The target is human probable carboxypeptidase X1 (CPXM1).

Target sequence: TGCPPLGLESLRVSDSRLEASSSQSFGLGPHRGRLNIQSGLEDGDLYDGAWCAEEQDADPWFQVDAGHPTRFSGVITQGRNSVWRYDWVTSYKVQFSNDSRTWWGSRNHSSGMDAVFPANSDPETPVLNLLPEPQVARFIRLLPQTWLQGGAPCLRAEILAC

Starting nanobody, numbered sequentially along the chain: EVQLLESGGGEVQPGGSLRLSCAASGFTFSYMAISWYRQAPGKQREWVSKIHTWGRTTYAESVKGRFTISRDNAKNTLYLQMSSLRAEDTAVYYCARHDYPRGYDYFDYWGQGTLVTVKP

In silico complex, binder last:
Amino acid sequence: TGCPPLGLESLRVSDSRLEASSSQSFGLGPHRGRLNIQSGLEDGDLYDGAWCAEEQDADPWFQVDAGHPTRFSGVITQGRNSVWRYDWVTSYKVQFSNDSRTWWGSRNHSSGMDAVFPANSDPETPVLNLLPEPQVARFIRLLPQTWLQGGAPCLRAEILAC
Amino acid sequence: EVQLLESGGGEVQPGGSLRLSCAASGFTFSYMAISWYRQAPGKQREWVSKIHTWGRTTYAESVKGRFTISRDNAKNTLYLQMSSLRAEDTAVYYCARHDYPRGYDYFDYWGQGTLVTVKP
Repeated sequence: TGCPPLGLESLRVSDSRLEASSSQSFGLGPHRGRLNIQSGLEDGDLYDGAWCAEEQDADPWFQVDAGHPTRFSGVITQGRNSVWRYDWVTSYKVQFSNDSRTWWGSRNHSSGMDAVFPANSDPETPVLNLLPEPQVARFIRLLPQTWLQGGAPCLRAEILAC
Repeated sequence: EVQLLESGGGEVQPGGSLRLSCAASGFTFSYMAISWYRQAPGKQREWVSKIHTWGRTTYAESVKGRFTISRDNAKNTLYLQMSSLRAEDTAVYYCARHDYPRGYDYFDYWGQGTLVTVKP
């Protein structure tokens, strides 16, 4: 019933199409924000199992460039898979753009305000959110609104698109 | 406020044993990797042992087989059981919280330390 994955998990969407407002380190960059990606297991590995924004980032976002107009229908998120530190986003908003400059939000029909999606409560369990209405756009952003108390906004994601 | 508070240090004869504790507060202890470090007088801090979020432990070569790190997540406490102590183990022992994927050399919070003295 839903659209298939865009390809964050499968690597069909290349690293160059992923961007973020900030990252705590290279090993927590947007290229790590892919559903089911796993932390390195050895000390000295330069990669962890999520994208994490900097703690001081007041407006964190994670962005996917589909490369062409795409009908977005849903988002799957996970928390941070890590031997060092667990973190996760607990709610987020979604925005769309055709040019990465002008953005519009997924709306909550009942309130007339931007929809806020419940996200994760642990590091691994994926949470699916279907958009209230699918949107045709080139770019999609996830904008963490709340996250684990005392932690940081960290996520892995997959996008459903037709 | 994040706090790490070491205890259990003291004087001991060579070959003796001590158990150090590190009480953690101000964060969810079970979500973080934690290490023990030590610093002898006039020397740089030296990593001793670490325990990861999923329970894997690692040790410096100088303490393997003599020291055991453990954590009690219900009590928010890290432990270091030291046995077969030697004069070169004399140091101030610190617990430290890891923060990043390169965490074995990077920490965001340290305790105040507890002194262990092994008499010659």

Every structure and binding outcome here comes from computational prediction rather than measurement.

The starting nanobody is our first template. Its CDR3 residue Pro101 rests against target Leu28, Asp48 and Trp84. What does Pro101Met do?

Result: Predicted affinity decreases, and the template stays. The mutant cannot be placed reliably on the target, so its contacts offer no explanation. Proline may hold CDR3 in a shape that flexible methionine cannot maintain.

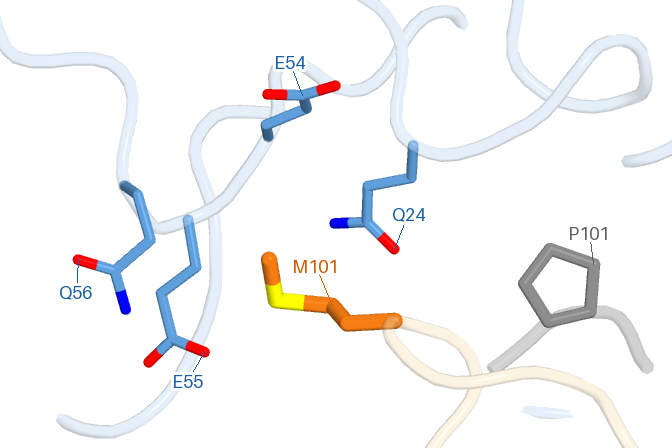
Pro101Met, with the old binder overlaid on the new pose, showing the old side chain in gray, the new in orange, and target Gln24, Glu54, Glu55 and Gln56 in blue. Only one of the repeated predictions is pictured each time, with dashes for its possible hydrogen bonds; the discussion ignores those that don't recur across predictions.

In CDR2, Lys50 forms a salt bridge with target Asp43 and lies against Trp84. How does the neutral replacement Lys50Gln fare?

Result: Predicted affinity is essentially unchanged, and lysine stays. Gln50 keeps the Trp84 contact without the salt bridge, and binder Arg56 loses its pairing with target Glu42. New contacts from binder Trp54 to target Asn81 and Ser82 may compensate.

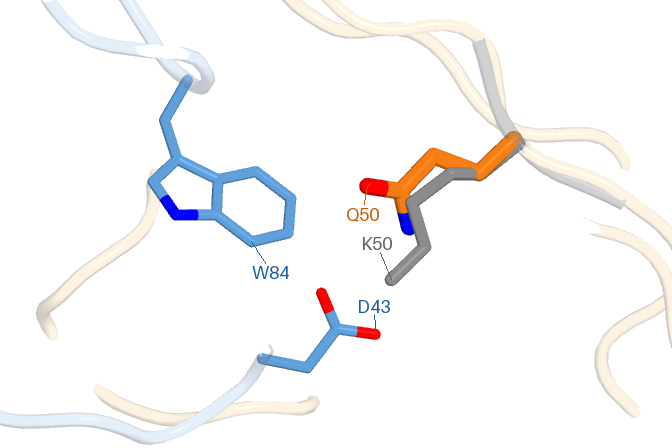
Lys50Gln beside target Asp43 and Trp84.

What about Lys50Arg, which puts a different positive side chain next to target Asp43 and Trp84?

Result: This mutant is predicted to bind more tightly and becomes the template. Arg50 has the same partners as lysine, so the contacts alone do not explain the gain. Its flat guanidinium group may be better shaped to meet a carboxylate while lying against an indole ring.

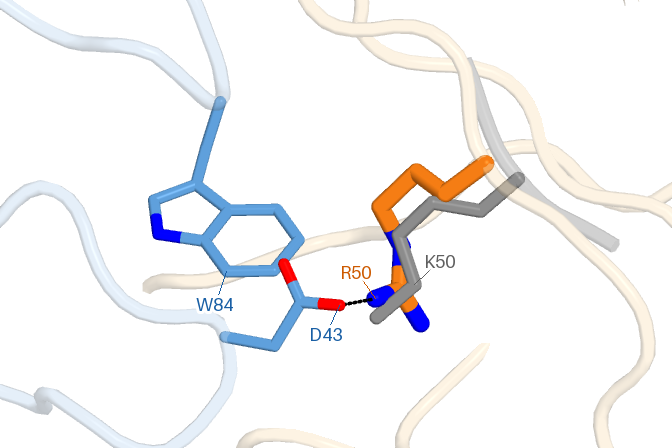
Lys50Arg beside target Asp43 and Trp84.

Nearby in CDR2, His52 hydrogen-bonds to target Asp43 and touches Val83. What follows from His52Phe?

Result: The score shows no real difference, so histidine stays. Phe52 gives up the hydrogen bond but touches both Val83 and Trp84, plausibly an even trade. Binder Asp99 also gains mixed company, pairing with target Arg80 and touching Arg85 while nearing the like-charged Asp48.

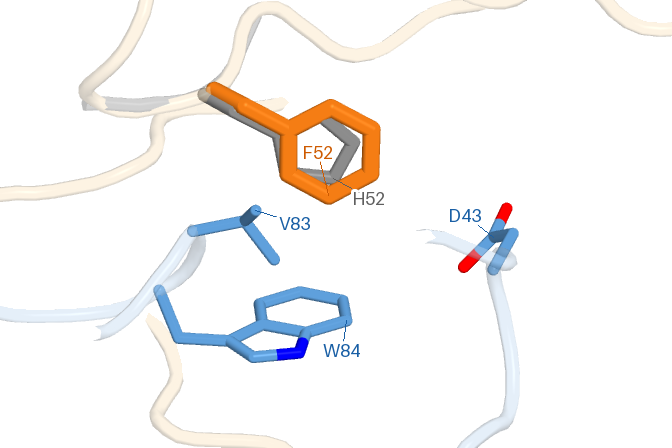
His52Phe with target Asp43, Val83 and Trp84.

Tyr31 in CDR1 bonds backbone to backbone with target Tyr86 and nestles against Tyr86, Trp88 and Leu148. How does the larger ring of Tyr31Trp compare?

Result: The replacement is computed to be unfavorable and is dropped. Trp31 keeps those contacts, but others rearrange: binder Tyr100 trades target Trp84 for Gln24, binder Trp54 leaves target Val83, and binder Pro101 leaves target Leu28. Accommodating the extra bulk may disturb the fit elsewhere.

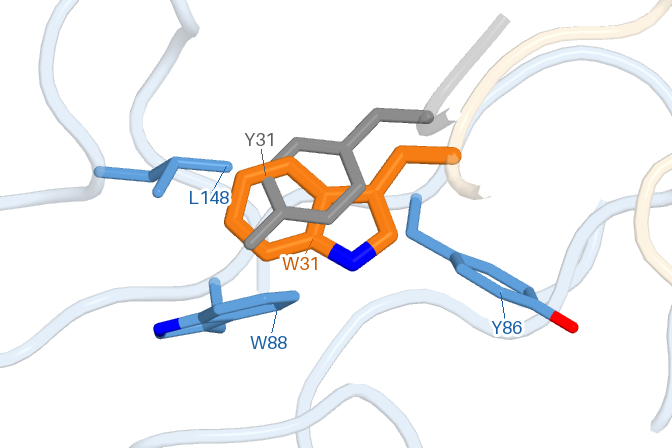
Tyr31Trp with target Tyr86, Trp88 and Leu148.

Binder His52 meets target Asp43 and Val83, while its CDR2 neighbor Trp54 now touches target Leu41, Asn81, Val83 and Tyr86, hydrogen-bonding to the last. What would you expect of His52Tyr/Trp54Gly?

Result: Predicted affinity increases, and both replacements enter the template. Tyr52 lies against Val83 and Trp84, as phenylalanine does, yet keeps the hydrogen bond to Asp43. Gly54 only grazes Tyr86. Combining a ring with a hydrogen-bond donor may help, as may a more flexible turn at glycine, but neither replacement is tested alone.

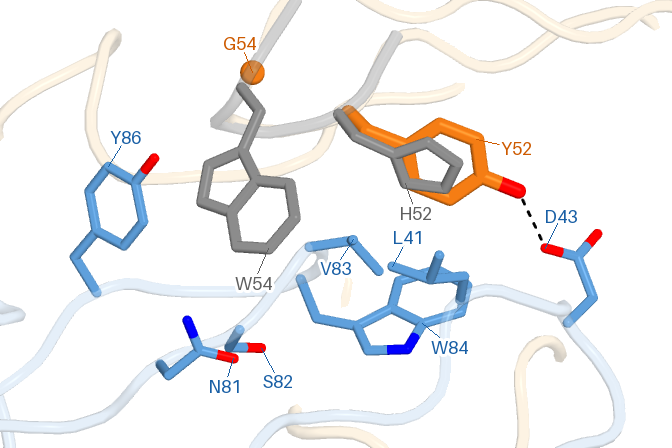
His52Tyr/Trp54Gly with target Leu41, Asp43, Asn81, Ser82, Val83, Trp84 and Tyr86.

His98 in CDR3 leans on target Trp84. What happens when His98Ile exchanges its ring for a branched aliphatic chain?

Result: The replacement is computed to be roughly neutral and is not kept. Ile98 hardly reaches Trp84, while binder Arg56 settles against target Leu41 and binder Asp99 again approaches target Arg80 and Asp48. The histidine contact seems either modest in value or easily offset.

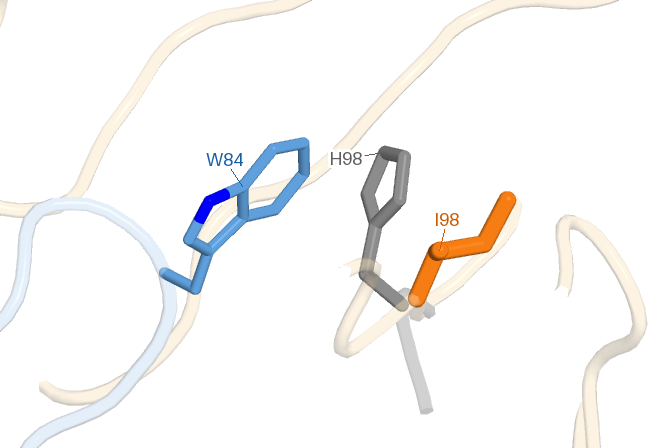
His98Ile next to target Trp84.

Arg56 in CDR2 donates a hydrogen bond to the backbone of target Leu41, and binder His98 still touches target Trp84. Where does Arg56Val/His98Trp lead?

Result: This mutant is inferior by the score, and the template stands. Val56 has no lasting contact, and Trp98 merely brushes Trp84. The binder shifts, its Arg50 and Tyr52 losing their bonds to target Asp43 while CDR3 picks up target Arg80 and Gln24. Losing hold of Asp43 and Leu41 is a plausible cause, though either replacement could be responsible.

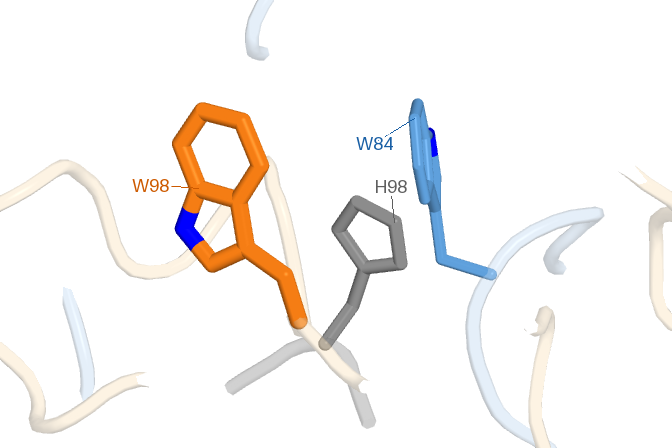
His98Trp next to target Trp84.

Met32 in CDR1 lies along target Arg85, whereas Tyr104 in CDR3 has no consistent partner in this template. What is the effect of Met32Leu/Tyr104Val?

Result: The mutant is predicted to bind about as tightly as the template, and neither replacement is retained. Leu32 still touches Arg85 and Val104 remains unengaged, which suggests that the target meets much the same surface.

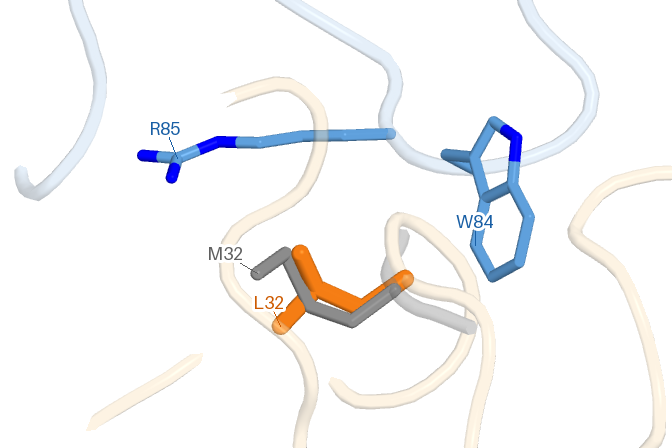
Met32Leu with target Trp84 and Arg85.

Take binder Met32 again, against target Arg85, together with Thr58, a CDR2 residue without a stable contact. How does Met32Phe/Thr58Lys do?

Result: The pair is superior by the score and joins the template. Phe32 lies against Arg85, and Lys58 forms a new salt bridge with target Asp43. Binder Tyr100 and Pro101 also gain contacts with target Asp48 and Gln24, respectively. A cation–π interaction at position 32 and added positive charge by the acidic loop could both contribute, but their shares cannot be separated.

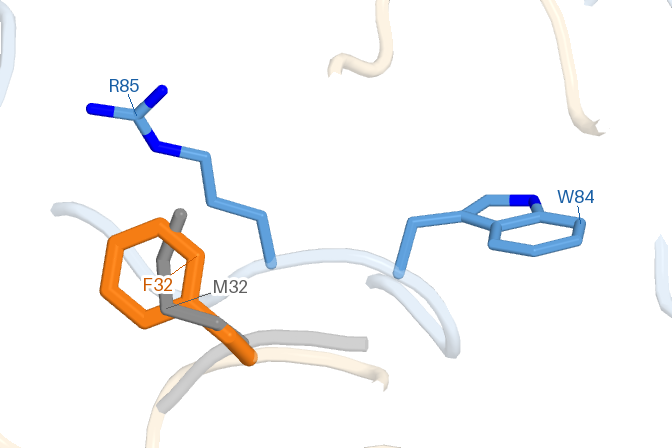
Met32Phe with target Trp84 and Arg85.

Binder Arg50 pairs with target Asp43 and touches Trp84. Thr53 in CDR2 hydrogen-bonds to the backbone of target Ser82 and Val83 and fits against the stretch from Val83 to Tyr86. What comes of Arg50Tyr/Thr53Tyr?

Result: Predicted affinity decreases sharply, and the template is kept. No trustworthy complex emerges. Lost charge at position 50 or crowding at 53 could be to blame, and this mutant cannot distinguish them.

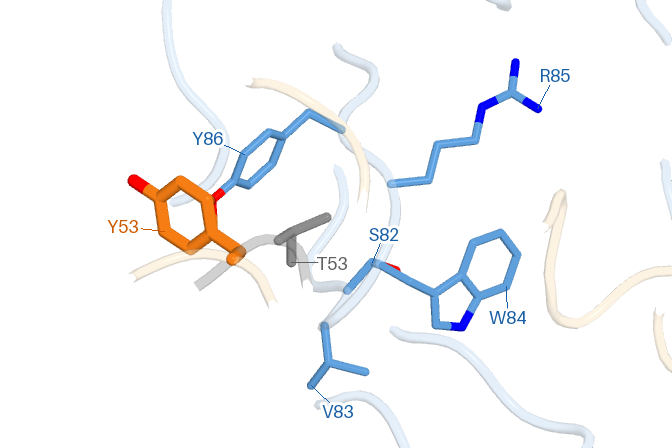
Thr53Tyr with target Ser82 through Tyr86.

In the current template, Pro101 touches target Gln24 and Leu28. How does an aromatic replacement, Pro101Tyr, perform?

Result: The mutant is predicted to bind more weakly, so proline stays. Tyr101 keeps Gln24 and adds hydrogen bonds to target Glu55 and Arg85. However, binder Tyr100 loses target Asp48, and binder Tyr104 moves from target Asp43 and Trp84 to Gly44 and Asp45. As with methionine, removing proline probably alters the shape of CDR3, at a cost the new bonds do not repay.

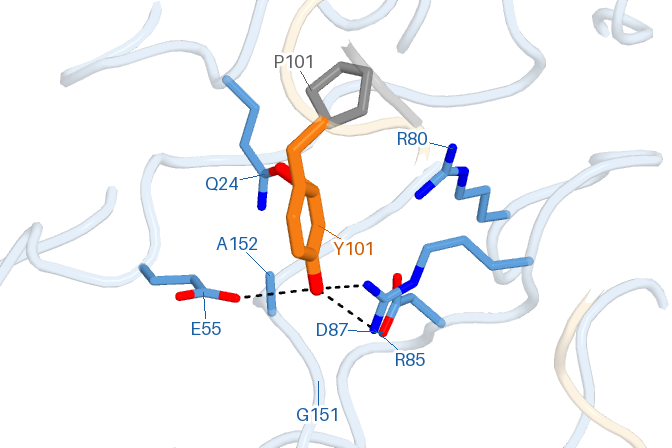
Pro101Tyr with target residues including Gln24, Glu55, Arg80 and Arg85.

Binder Thr53 sits against the target loop from Ser82 to Tyr86. What does Thr53Phe do, with binder Arg50 left in place?

Result: It is computed to be strongly unfavorable and is set aside. The binding arrangement is too uncertain to interpret. Phenylalanine lacks threonine's hydroxyl and probably needs more room than the target backbone allows.

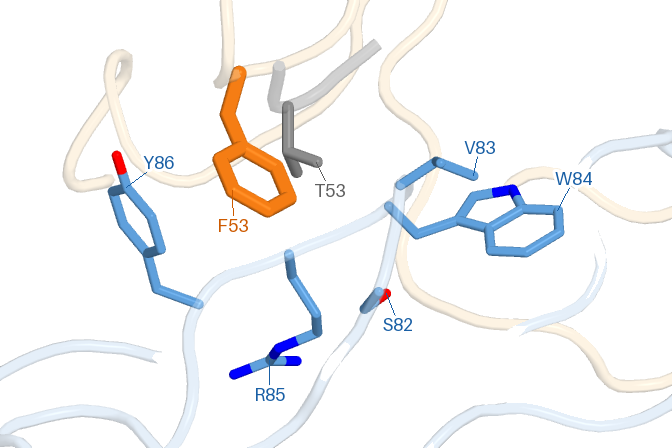
Thr53Phe with target Ser82 through Tyr86.

Tryptophan is larger still, but carries a hydrogen-bond donor. How does Thr53Trp fare where threonine bonds to target Ser82 and Val83?

Result: This mutant is far inferior by the score, again without a dependable placement, and threonine stays. Every mutant with a ring at position 53 suffers heavily, which suggests a tight site suited to a small polar side chain.

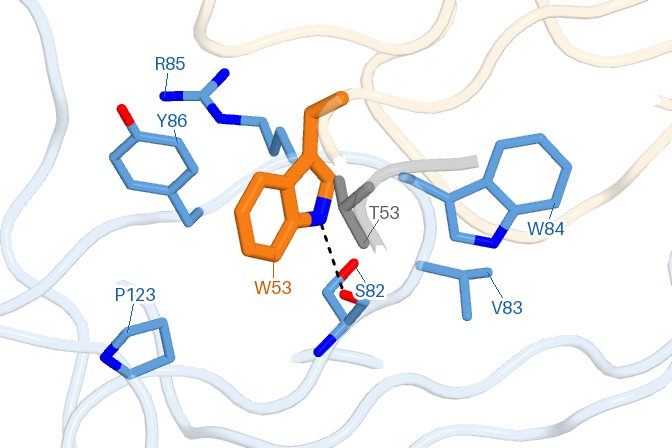
Thr53Trp with target Ser82 through Tyr86 and Pro123.

The best design in the series carries Met32Phe/Lys50Arg/His52Tyr/Trp54Gly/Thr58Lys. It is predicted to bind far more tightly than the starting nanobody, with a confidently modelled interface.

Its sequence: EVQLLESGGGEVQPGGSLRLSCAASGFTFSYFAISWYRQAPGKQREWVSRIYTGGRTKYAESVKGRFTISRDNAKNTLYLQMSSLRAEDTAVYYCARHDYPRGYDYFDYWGQGTLVTVKP

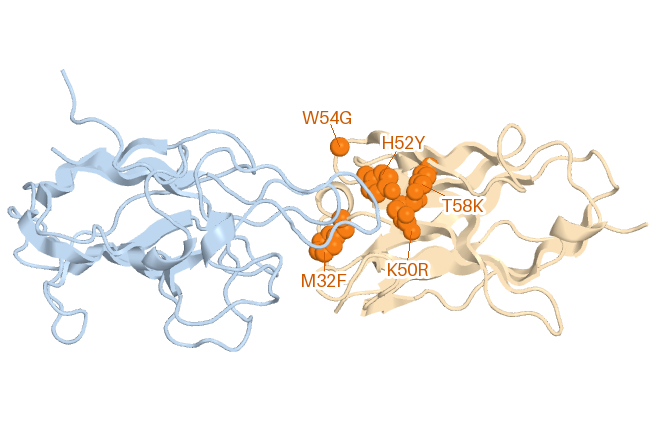
The whole final complex, with the target in pale blue, the binder in pale orange and side chains that differ from the start as orange spheres.

What, then, does CPXM1 want from a binder? The predictions favor a close fit to the target loop from Ser82 to Tyr86, held by backbone hydrogen bonds from binder Tyr31, Ala33 and Thr53. Target Trp84 is the hub, surrounded by binder Ala33, Arg50, Tyr52, His98, Tyr100 and Tyr104.

Around target Asp43, they favor positive charges and hydrogen-bond donors: arginine at binder position 50, tyrosine at 52 and lysine at 58. Phenylalanine at 32, against target Arg85, and glycine at 54 complete the preferred set, although only Arg50 shows its benefit in isolation.

They also favor keeping the binder's small polar Thr53, its rigid Pro101, and tyrosine over tryptophan at 31. The things to avoid are changes that pull CDR2 away from target Leu41 and Asp43 and, above all, a bulky aromatic side chain at binder position 53.